Tuning an antibody Fv against an archaeal ArsR family transcriptional regulator

Target regulator: MKTLSDEEAEKFIMNILREKGKMKTGDVEKEMEKLGAKCPDESVRFLSMLRMKNKIKGKLSVEDKGWMWWI

Starting antibody: VH: QVQLQESGPGLVKPSQTLSLSCTVSGGSLSDGFAPWSWIRQYPGKGLEWIGYIFLGVYTYYNPSLKSRITISQHTSENQFSLKLNSVTVADTAVYYCARLGNDDDDDRRTVIWGQGTMVTVSS VL: QSVLTQPPSASGSPGQSVTISCTGTSSKFDKDATFSWYQHHPGKAPKLIISENSKRPSGVPDRFSGSKSGNTASLTVSGLQAEDEAEYYCSSFDSSNQQVFGGGTKLTVL

Predicted complex (target, then binder):
């Protein structure tokens, strides 16, 4: 399990969402683990940064009981 | 509708700490992952980003000001604050608070700015 | 000064079109960085007029349009009107997640 840099974490998340589509925060973490990687901080920090930069979308979903993220 | 209002002293003496608050109404500081930001404009000059806070704890500061800035979130009062230490006349500006960044819901909302507050640093 | 470079001024006559450029230093911005444009009338709060390079928020007239090519964003104001006389700022987030504003362009309607 490799701890990613900030830049690597953003890139891995973008690739996961590009390939797998909309998912919860925890699902992003699971996909990262499948790649042998983890974020250097809370994954939601990097998801929020990507959202702020208009690279992904994010919304709290009552139906899914959590934050959903997608491109 | 979400509205932001700056408050604080209009006059501060050199070497003192400038303290400003931004009150959020019509919405919550703690919903979503929006960055809550401070921006200023020098007289006759352009806009300068000071810093932002999000998730209550993550701060990013303008490197030229970083050693003098503290931005904090005060969730129970639905406010966030700016402290700028050791001010000089060069810190005289209109100070704006803002919710900047992207709201990704289907009804994309624009960025919200406060009206601004003039702060003069004078001995 | 700013790593986002804008011309300090621009002008046009009523009914004409004006384009304002904003160029980022290539080492400071990701190639997929997005740009926003703010309109600022003296004495008022800045107003977002373009986000994500080309999107207009609700209530912004369609005579405002934006585009991006590489690290250069462009704002075009067509059908110029007197109320378009204002300062215009581009903005983006750099590769270190810091917000950056351009130096601003003062648009004069002749």
């Amino acid at each position: 399990m490799k701890t990613l840099s900030d830049e690597e974490a953003e890139k891995f998340i973008m690739n996961i969402l590009r390939e797998k589509g909309k998912m919860k925060t925890g699902d992003v973490e699971k996909e990262m683990e499948k790649l042998g990687a983890k974020c250097p901080d809370e994954s939601v920090r990097f998801l929020s940064m990507l959202r702020m930069k208009n690279k992904i979308k994010g919304k709290l979903s009552v139906e899914d009981k959590g934050w959903m993220w997608w491109i | 509708q979400v509205q932001l209002q700056e408050s604080g002293p209009g006059l501060v003496k050199p070497s003192q700490t400038l303290s400003l608050s931004c009150t959020v109404s019509g919405g919550s500081l703690s919903d979503g992952f929006a960055p809550w930001s401070w921006i200023r404009q020098y007289p006759g000059k352009g806009l300068e980003w000071i810093g932002y806070i999000f998730l209550g704890v993550y701060t990013y500061y303008n490197p030229s000001l970083k050693s003098r800035i503290t931005i904090s979130q005060h969730t129970s009062e639905n406010q966030f604050s700016l402290k700028l230490n050791s001010v000089t006349v060069a810190d005289t500006a209109v100070y704006y608070c803002a919710r900047l960044g992207n709201d990704d819901d289907d009804d994309r909302r624009t960025v919200i700015w406060g009206q601004g507050t003039m702060v003069t640093v004078s001995s | 000064q700013s790593v986002l470079t804008q011309p300090p001024s621009a002008s046009g006559s009523p009914g004409q079109s004006v384009t304002i450029s904003c160029t980022g230093t290539s080492s400071k911005f990701d190639k997929d960085a997005t740009f926003s444009w703010y309109q600022h009338h003296p004495g008022k709060a800045p107003k977002l007029i373009i986000s994500e390079n080309s999107k207009r928020p609700s209530g912004v007239p369609d005579r405002f349009s934006g585009s991006k090519s590489g690290n250069t964003a462009s704002l075009t104001v067509s059908g110029l009107q007197a109320e378009d006389e204002a300062e215009y700022y581009c903005s983006s987030f750099d590769s270190s997640n810091q917000q950056v504003f351009g130096g601003g362009t003062k648009l004069t309607v002749l």

The site centers on a target helix whose nonpolar Val44, Met49 and Met52 lie among Arg45, Ser48, Arg51 and Lys53. Nearby target loops supply Asp41, Glu42, Asn54 and Lys55, and strands add Lys57 and Trp67. Numbering is sequential along each chain.

All structures and outcomes here are computed predictions, not measurements. Each candidate is compared with the parent sequence, the best design so far.

1. What does heavy Tyr52→Lys do in CDR-H2? It underperforms badly in silico and is dropped. The tyrosine rests against target Met49 and Met52, whereas the lysine candidate cannot be placed reliably. A charge probably suits this nonpolar patch poorly.

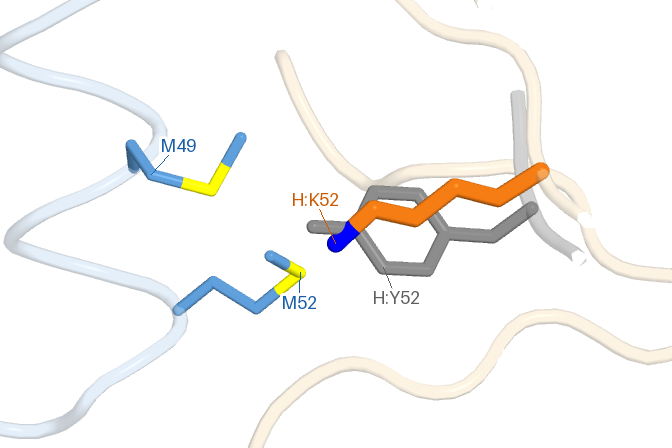
Heavy Tyr52→Lys beside target Met49 and Met52, with the old side chain gray, the new one orange and target residues blue. Here and below, any dashes link polar atoms that lie close in one sampled model; a bond that most other predictions lack is treated as absent in the text.

2. How does heavy Tyr60→Asn fare in CDR-H2? It comes out about even, so the parent sequence stays. Tyrosine hydrogen-bonds to target Arg45 and touches target Met49, while asparagine makes no lasting contact. Those interactions appear dispensable here.

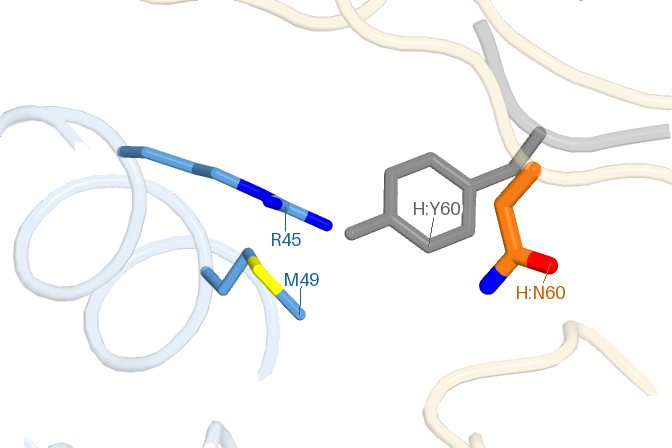
Heavy Tyr60→Asn with target Arg45 and Met49.

3. What happens with heavy Gly32→Leu/Pro35→Arg/Tyr58→Asn/Asp103→Asn, spanning all three heavy CDRs? The candidate underperforms by a wide margin and is discarded. Heavy Pro35 originally meets target Met52, and heavy Tyr58 holds target Asp41 and Arg45. Heavy Gly32 and Asp103 only graze target Trp67 and Arg51, respectively. No dependable complex emerges afterward, and no single swap can be blamed.

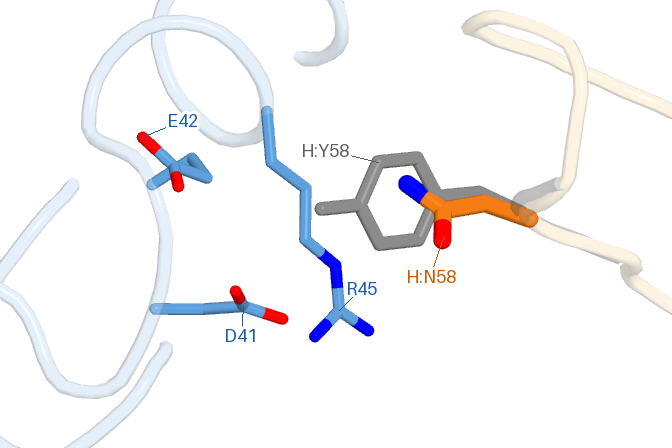
Heavy Tyr58→Asn laid onto the earlier pose, with target Asp41, Glu42 and Arg45.

4. What about heavy Pro35→Thr in CDR-H1? It outperforms in silico and becomes the parent sequence. Threonine keeps proline's contact with target Met52. Elsewhere, heavy Leu55 reaches target Arg45, while target Arg51 gains packing from heavy Asn102 and a salt bridge from heavy Asp107. Removing the rigid proline may let neighboring loops settle closer.

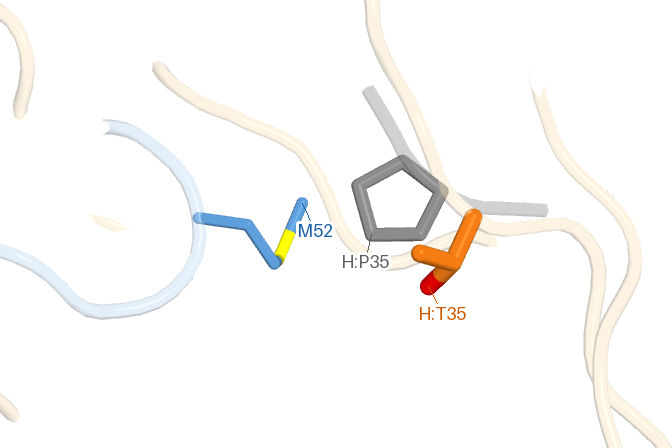
Heavy Pro35→Thr with target Met52.

5. How does the design respond to heavy Tyr52→Arg? It underperforms severely, and tyrosine stays. The ring lies against target Met49, but arginine yields no trustworthy pose. As with lysine, trading an aromatic surface for a charge is the likely problem.

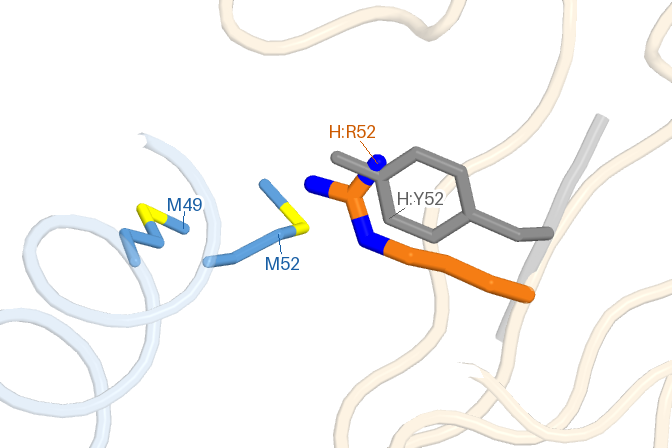
Heavy Tyr52→Arg with target Met49 and Met52.

6. What follows from heavy Phe33→Ser in CDR-H1? The result is roughly a tie, and the swap is not kept. Packing against target Val44, Ser48, Trp67 and Trp69 gives way to a backbone hydrogen bond to target Arg51. The antibody shifts, and heavy Phe54 picks up target Val44 and both tryptophans, perhaps compensating.

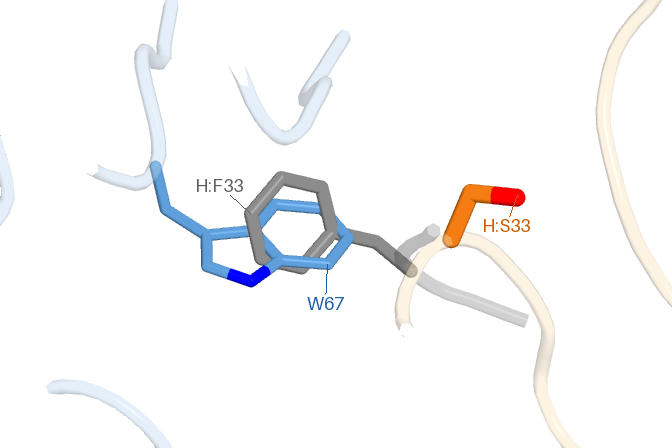
Heavy Phe33→Ser near target Trp67, with the old binder laid onto the new pose.

7. Where does heavy Tyr58→Gln in CDR-H2 lead? This candidate underperforms and is set aside. Glutamine still leans on target Arg45 but loses tyrosine's hydrogen bond and packing with target Asp41. The longer, stiffer tyrosine seems better able to span both.

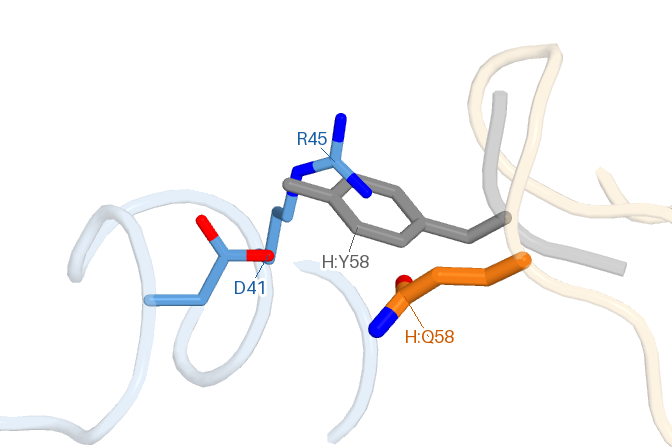
Heavy Tyr58→Gln with target Asp41 and Arg45.

8. What does heavy Phe54→Met do in the same loop? It outperforms the parent sequence and is carried forward. Phenylalanine touches target Arg45 and Met49, and methionine keeps only the latter. However, heavy Leu55 gains target Val44, and light Asp32 adds a backbone hydrogen bond to target Lys55. A flexible nonpolar side chain may ease the overall fit.

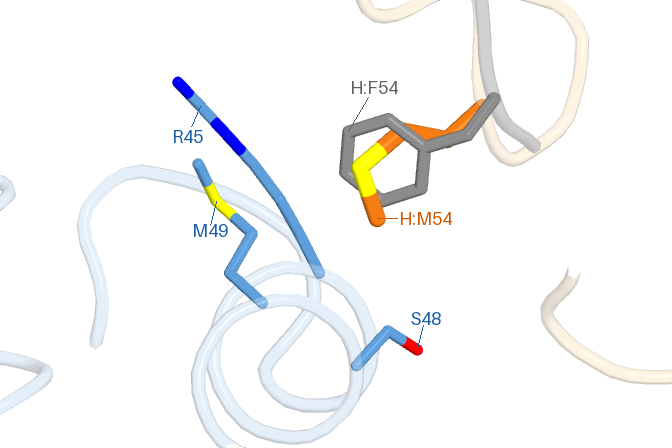
Heavy Phe54→Met with target Arg45, Ser48 and Met49.

9. How does heavy Arg109→Gln fare alongside light Asp32→Gln/Thr34→Asn/Asn97→Trp? The combination underperforms heavily and is dropped. Beforehand, the CDR-H3 arginine hydrogen-bonds to the backbone of target Met52, the CDR-L1 pair to target Lys55 and Asn54, and the CDR-L3 asparagine to target Glu10 and Lys53. No replacement holds a steady contact, and the antibody moves. Losing this polar network probably matters, though the individual effects are inseparable.

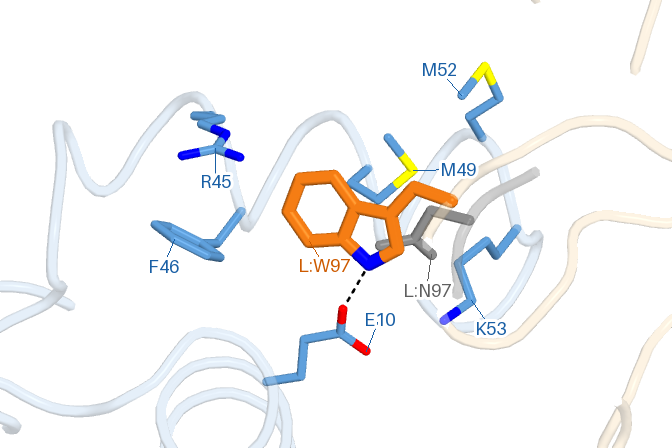
Light Asn97→Trp with target Glu10, Met49, Lys53 and their neighbors.

10. What comes of heavy Gly32→Leu/Phe33→Ser with light Ser95→Ala/Asn97→Gly? The set outperforms in silico, and all four swaps are kept. Heavy Leu32 only brushes target Leu60 and Trp67. Heavy Ser33 gives up broader packing but retains target Trp67 and makes a backbone hydrogen bond to target Arg51. In CDR-L3, Gly97 loses the hydrogen bonds to target Glu10 and Lys53, while previously unengaged position 95 bonds to that lysine through its backbone. Smaller side chains may allow a closer approach, but credit belongs to the group.

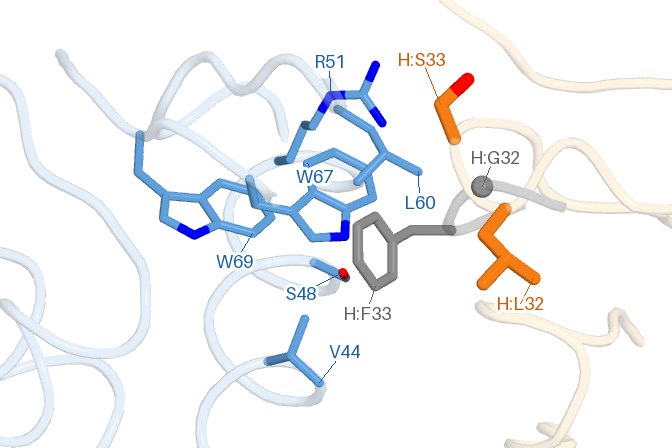
Heavy Gly32→Leu/Phe33→Ser with target Arg51, Leu60, Trp67 and their neighbors.

11. What is the effect of heavy Val57→Arg in CDR-H2? Performance is essentially unchanged, so valine stays. Valine has no stable partner, whereas arginine forms a salt bridge with target Glu42, which also gains a hydrogen bond from heavy Tyr58. The cost of shedding water may offset these additions.

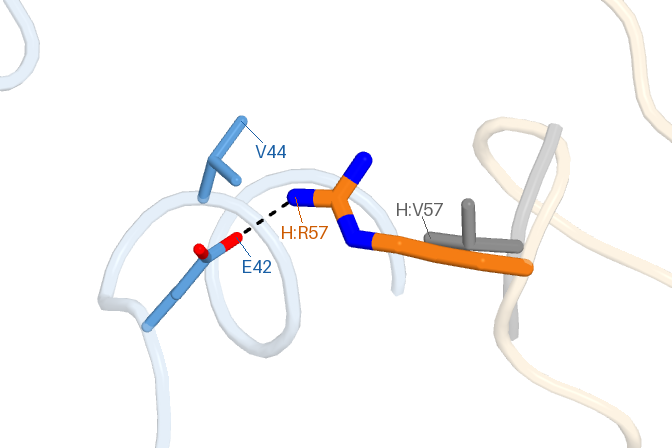
Heavy Val57→Arg with target Glu42 and Val44.

12. What about heavy Leu55→Phe/Tyr60→Gly with light Asp30→Ser/Phe93→Gln? This candidate greatly underperforms and is discarded. In the parent sequence, heavy Leu55 nestles against target Val44, Ser48 and Trp67, and heavy Tyr60 meets target Arg45 and Met49. Light Asp30 pairs with target Lys55, and light Phe93 covers target Met52. The altered antibody finds no convincing placement, leaving the cause unresolved.

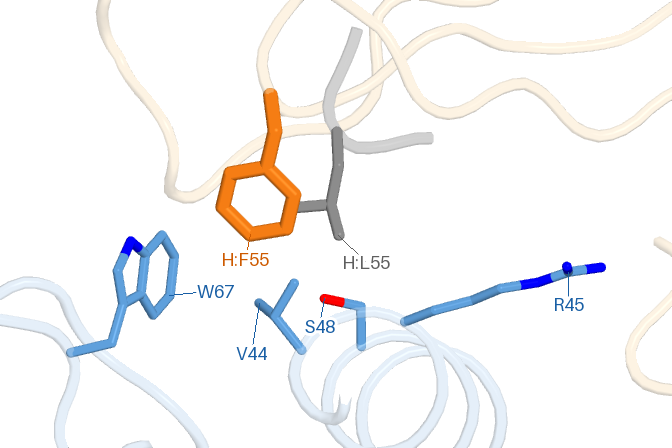
Heavy Leu55→Phe with target Val44, Arg45, Ser48 and Trp67.

13. How do heavy Leu55→Arg/Asn102→Tyr and light Phe93→Trp/Ala95→Gly do together? They underperform sharply and are not kept. Heavy Tyr102 in CDR-H3 extends beyond target Arg51 to target Met52 and Asn54. Yet heavy Arg55 merely skims target Val44, light Trp93 loosens its contact with target Met52, and light Gly95 loses the backbone bond to target Lys53. These losses plausibly outweigh the gains.

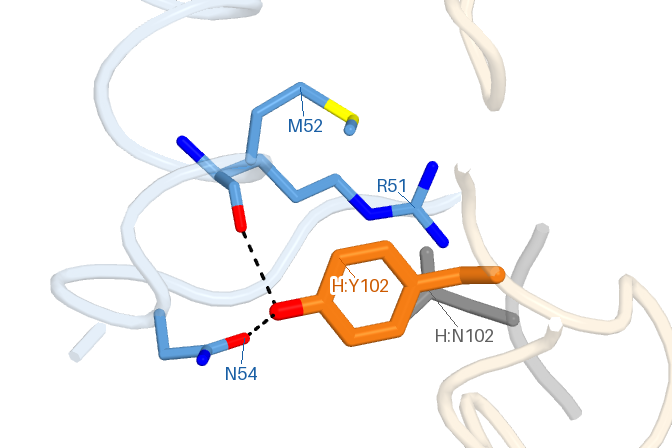
Heavy Asn102→Tyr with target Arg51, Met52 and Asn54.

14. What does light Gly97→Gln bring to CDR-L3? It underperforms in silico, so glycine remains. Where glycine hardly reaches the target, glutamine hydrogen-bonds to target Glu10 and touches target Met49. But light Ala95 loses its backbone bond to target Lys53, suggesting that a larger side chain disturbs the loop's seating.

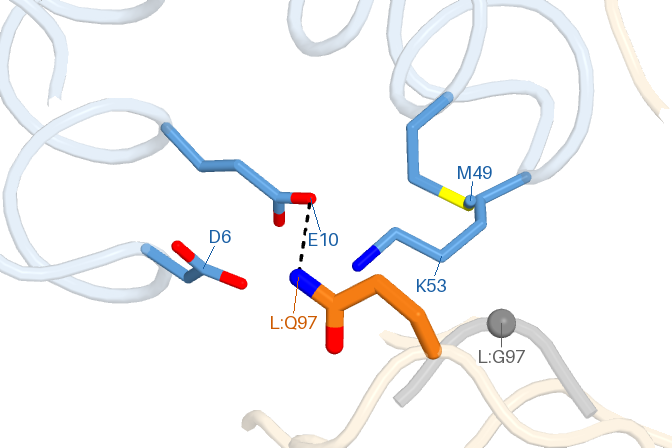
Light Gly97→Gln with target Asp6, Glu10, Met49 and Lys53.

15. How does heavy Asp104→Gly fare in CDR-H3? It roughly matches the parent sequence and is not adopted. Aspartate only grazes target Lys59, and glycine has no lasting partner, so little seems to be at stake, although heavy Ser33 also slips off target Trp67.

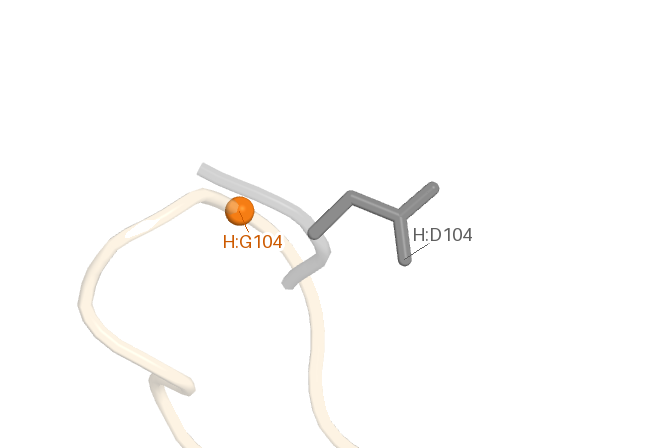
Heavy Asp104→Gly, with no target residue near enough to draw.

The best design is candidate 10, which far outperforms the start in silico and has a confidently predicted interface. It carries heavy Gly32→Leu/Phe33→Ser/Pro35→Thr/Phe54→Met and light Ser95→Ala/Asn97→Gly.

Final antibody: VH: QVQLQESGPGLVKPSQTLSLSCTVSGGSLSDLSATWSWIRQYPGKGLEWIGYIMLGVYTYYNPSLKSRITISQHTSENQFSLKLNSVTVADTAVYYCARLGNDDDDDRRTVIWGQGTMVTVSS VL: QSVLTQPPSASGSPGQSVTISCTGTSSKFDKDATFSWYQHHPGKAPKLIISENSKRPSGVPDRFSGSKSGNTASLTVSGLQAEDEAEYYCSSFDASGQQVFGGGTKLTVL

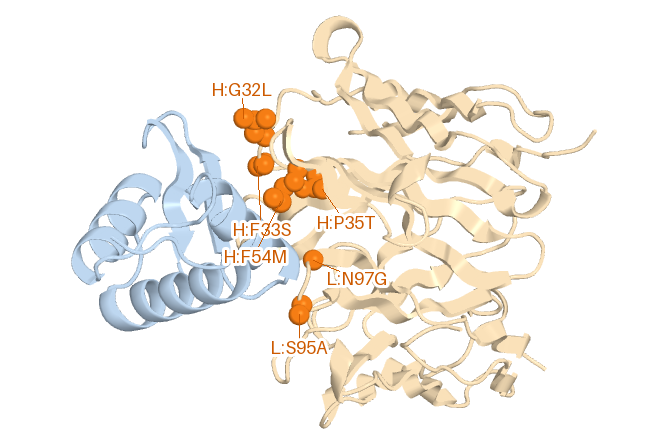
The final complex, with the target pale blue, the binder pale orange and side chains that differ from the start as orange spheres.

The predictions favor uncharged packing along the target helix: heavy Thr35 and light Phe93 on target Met52, flexible heavy Met54 on target Met49, and heavy Leu55 against target Val44 and Trp67. Single swaps support threonine at heavy 35, methionine at heavy 54 and tyrosine at heavy 52 and 58.

Around that core, the favored design supplies polar partners: heavy Asn102 and Asp107 for target Arg51, and light Thr34, Asp30 and Glu52 for target Asn54, Lys55 and Lys57, respectively. Small residues at heavy 33 and light 95 offer backbone hydrogen bonds, with glycine preferred to glutamine at light 97.

The predictions argue against a positive charge at heavy 52 and against replacing several core packing residues or much of the polar rim at once. An added hydrogen bond or salt bridge does not by itself promise stronger predicted binding.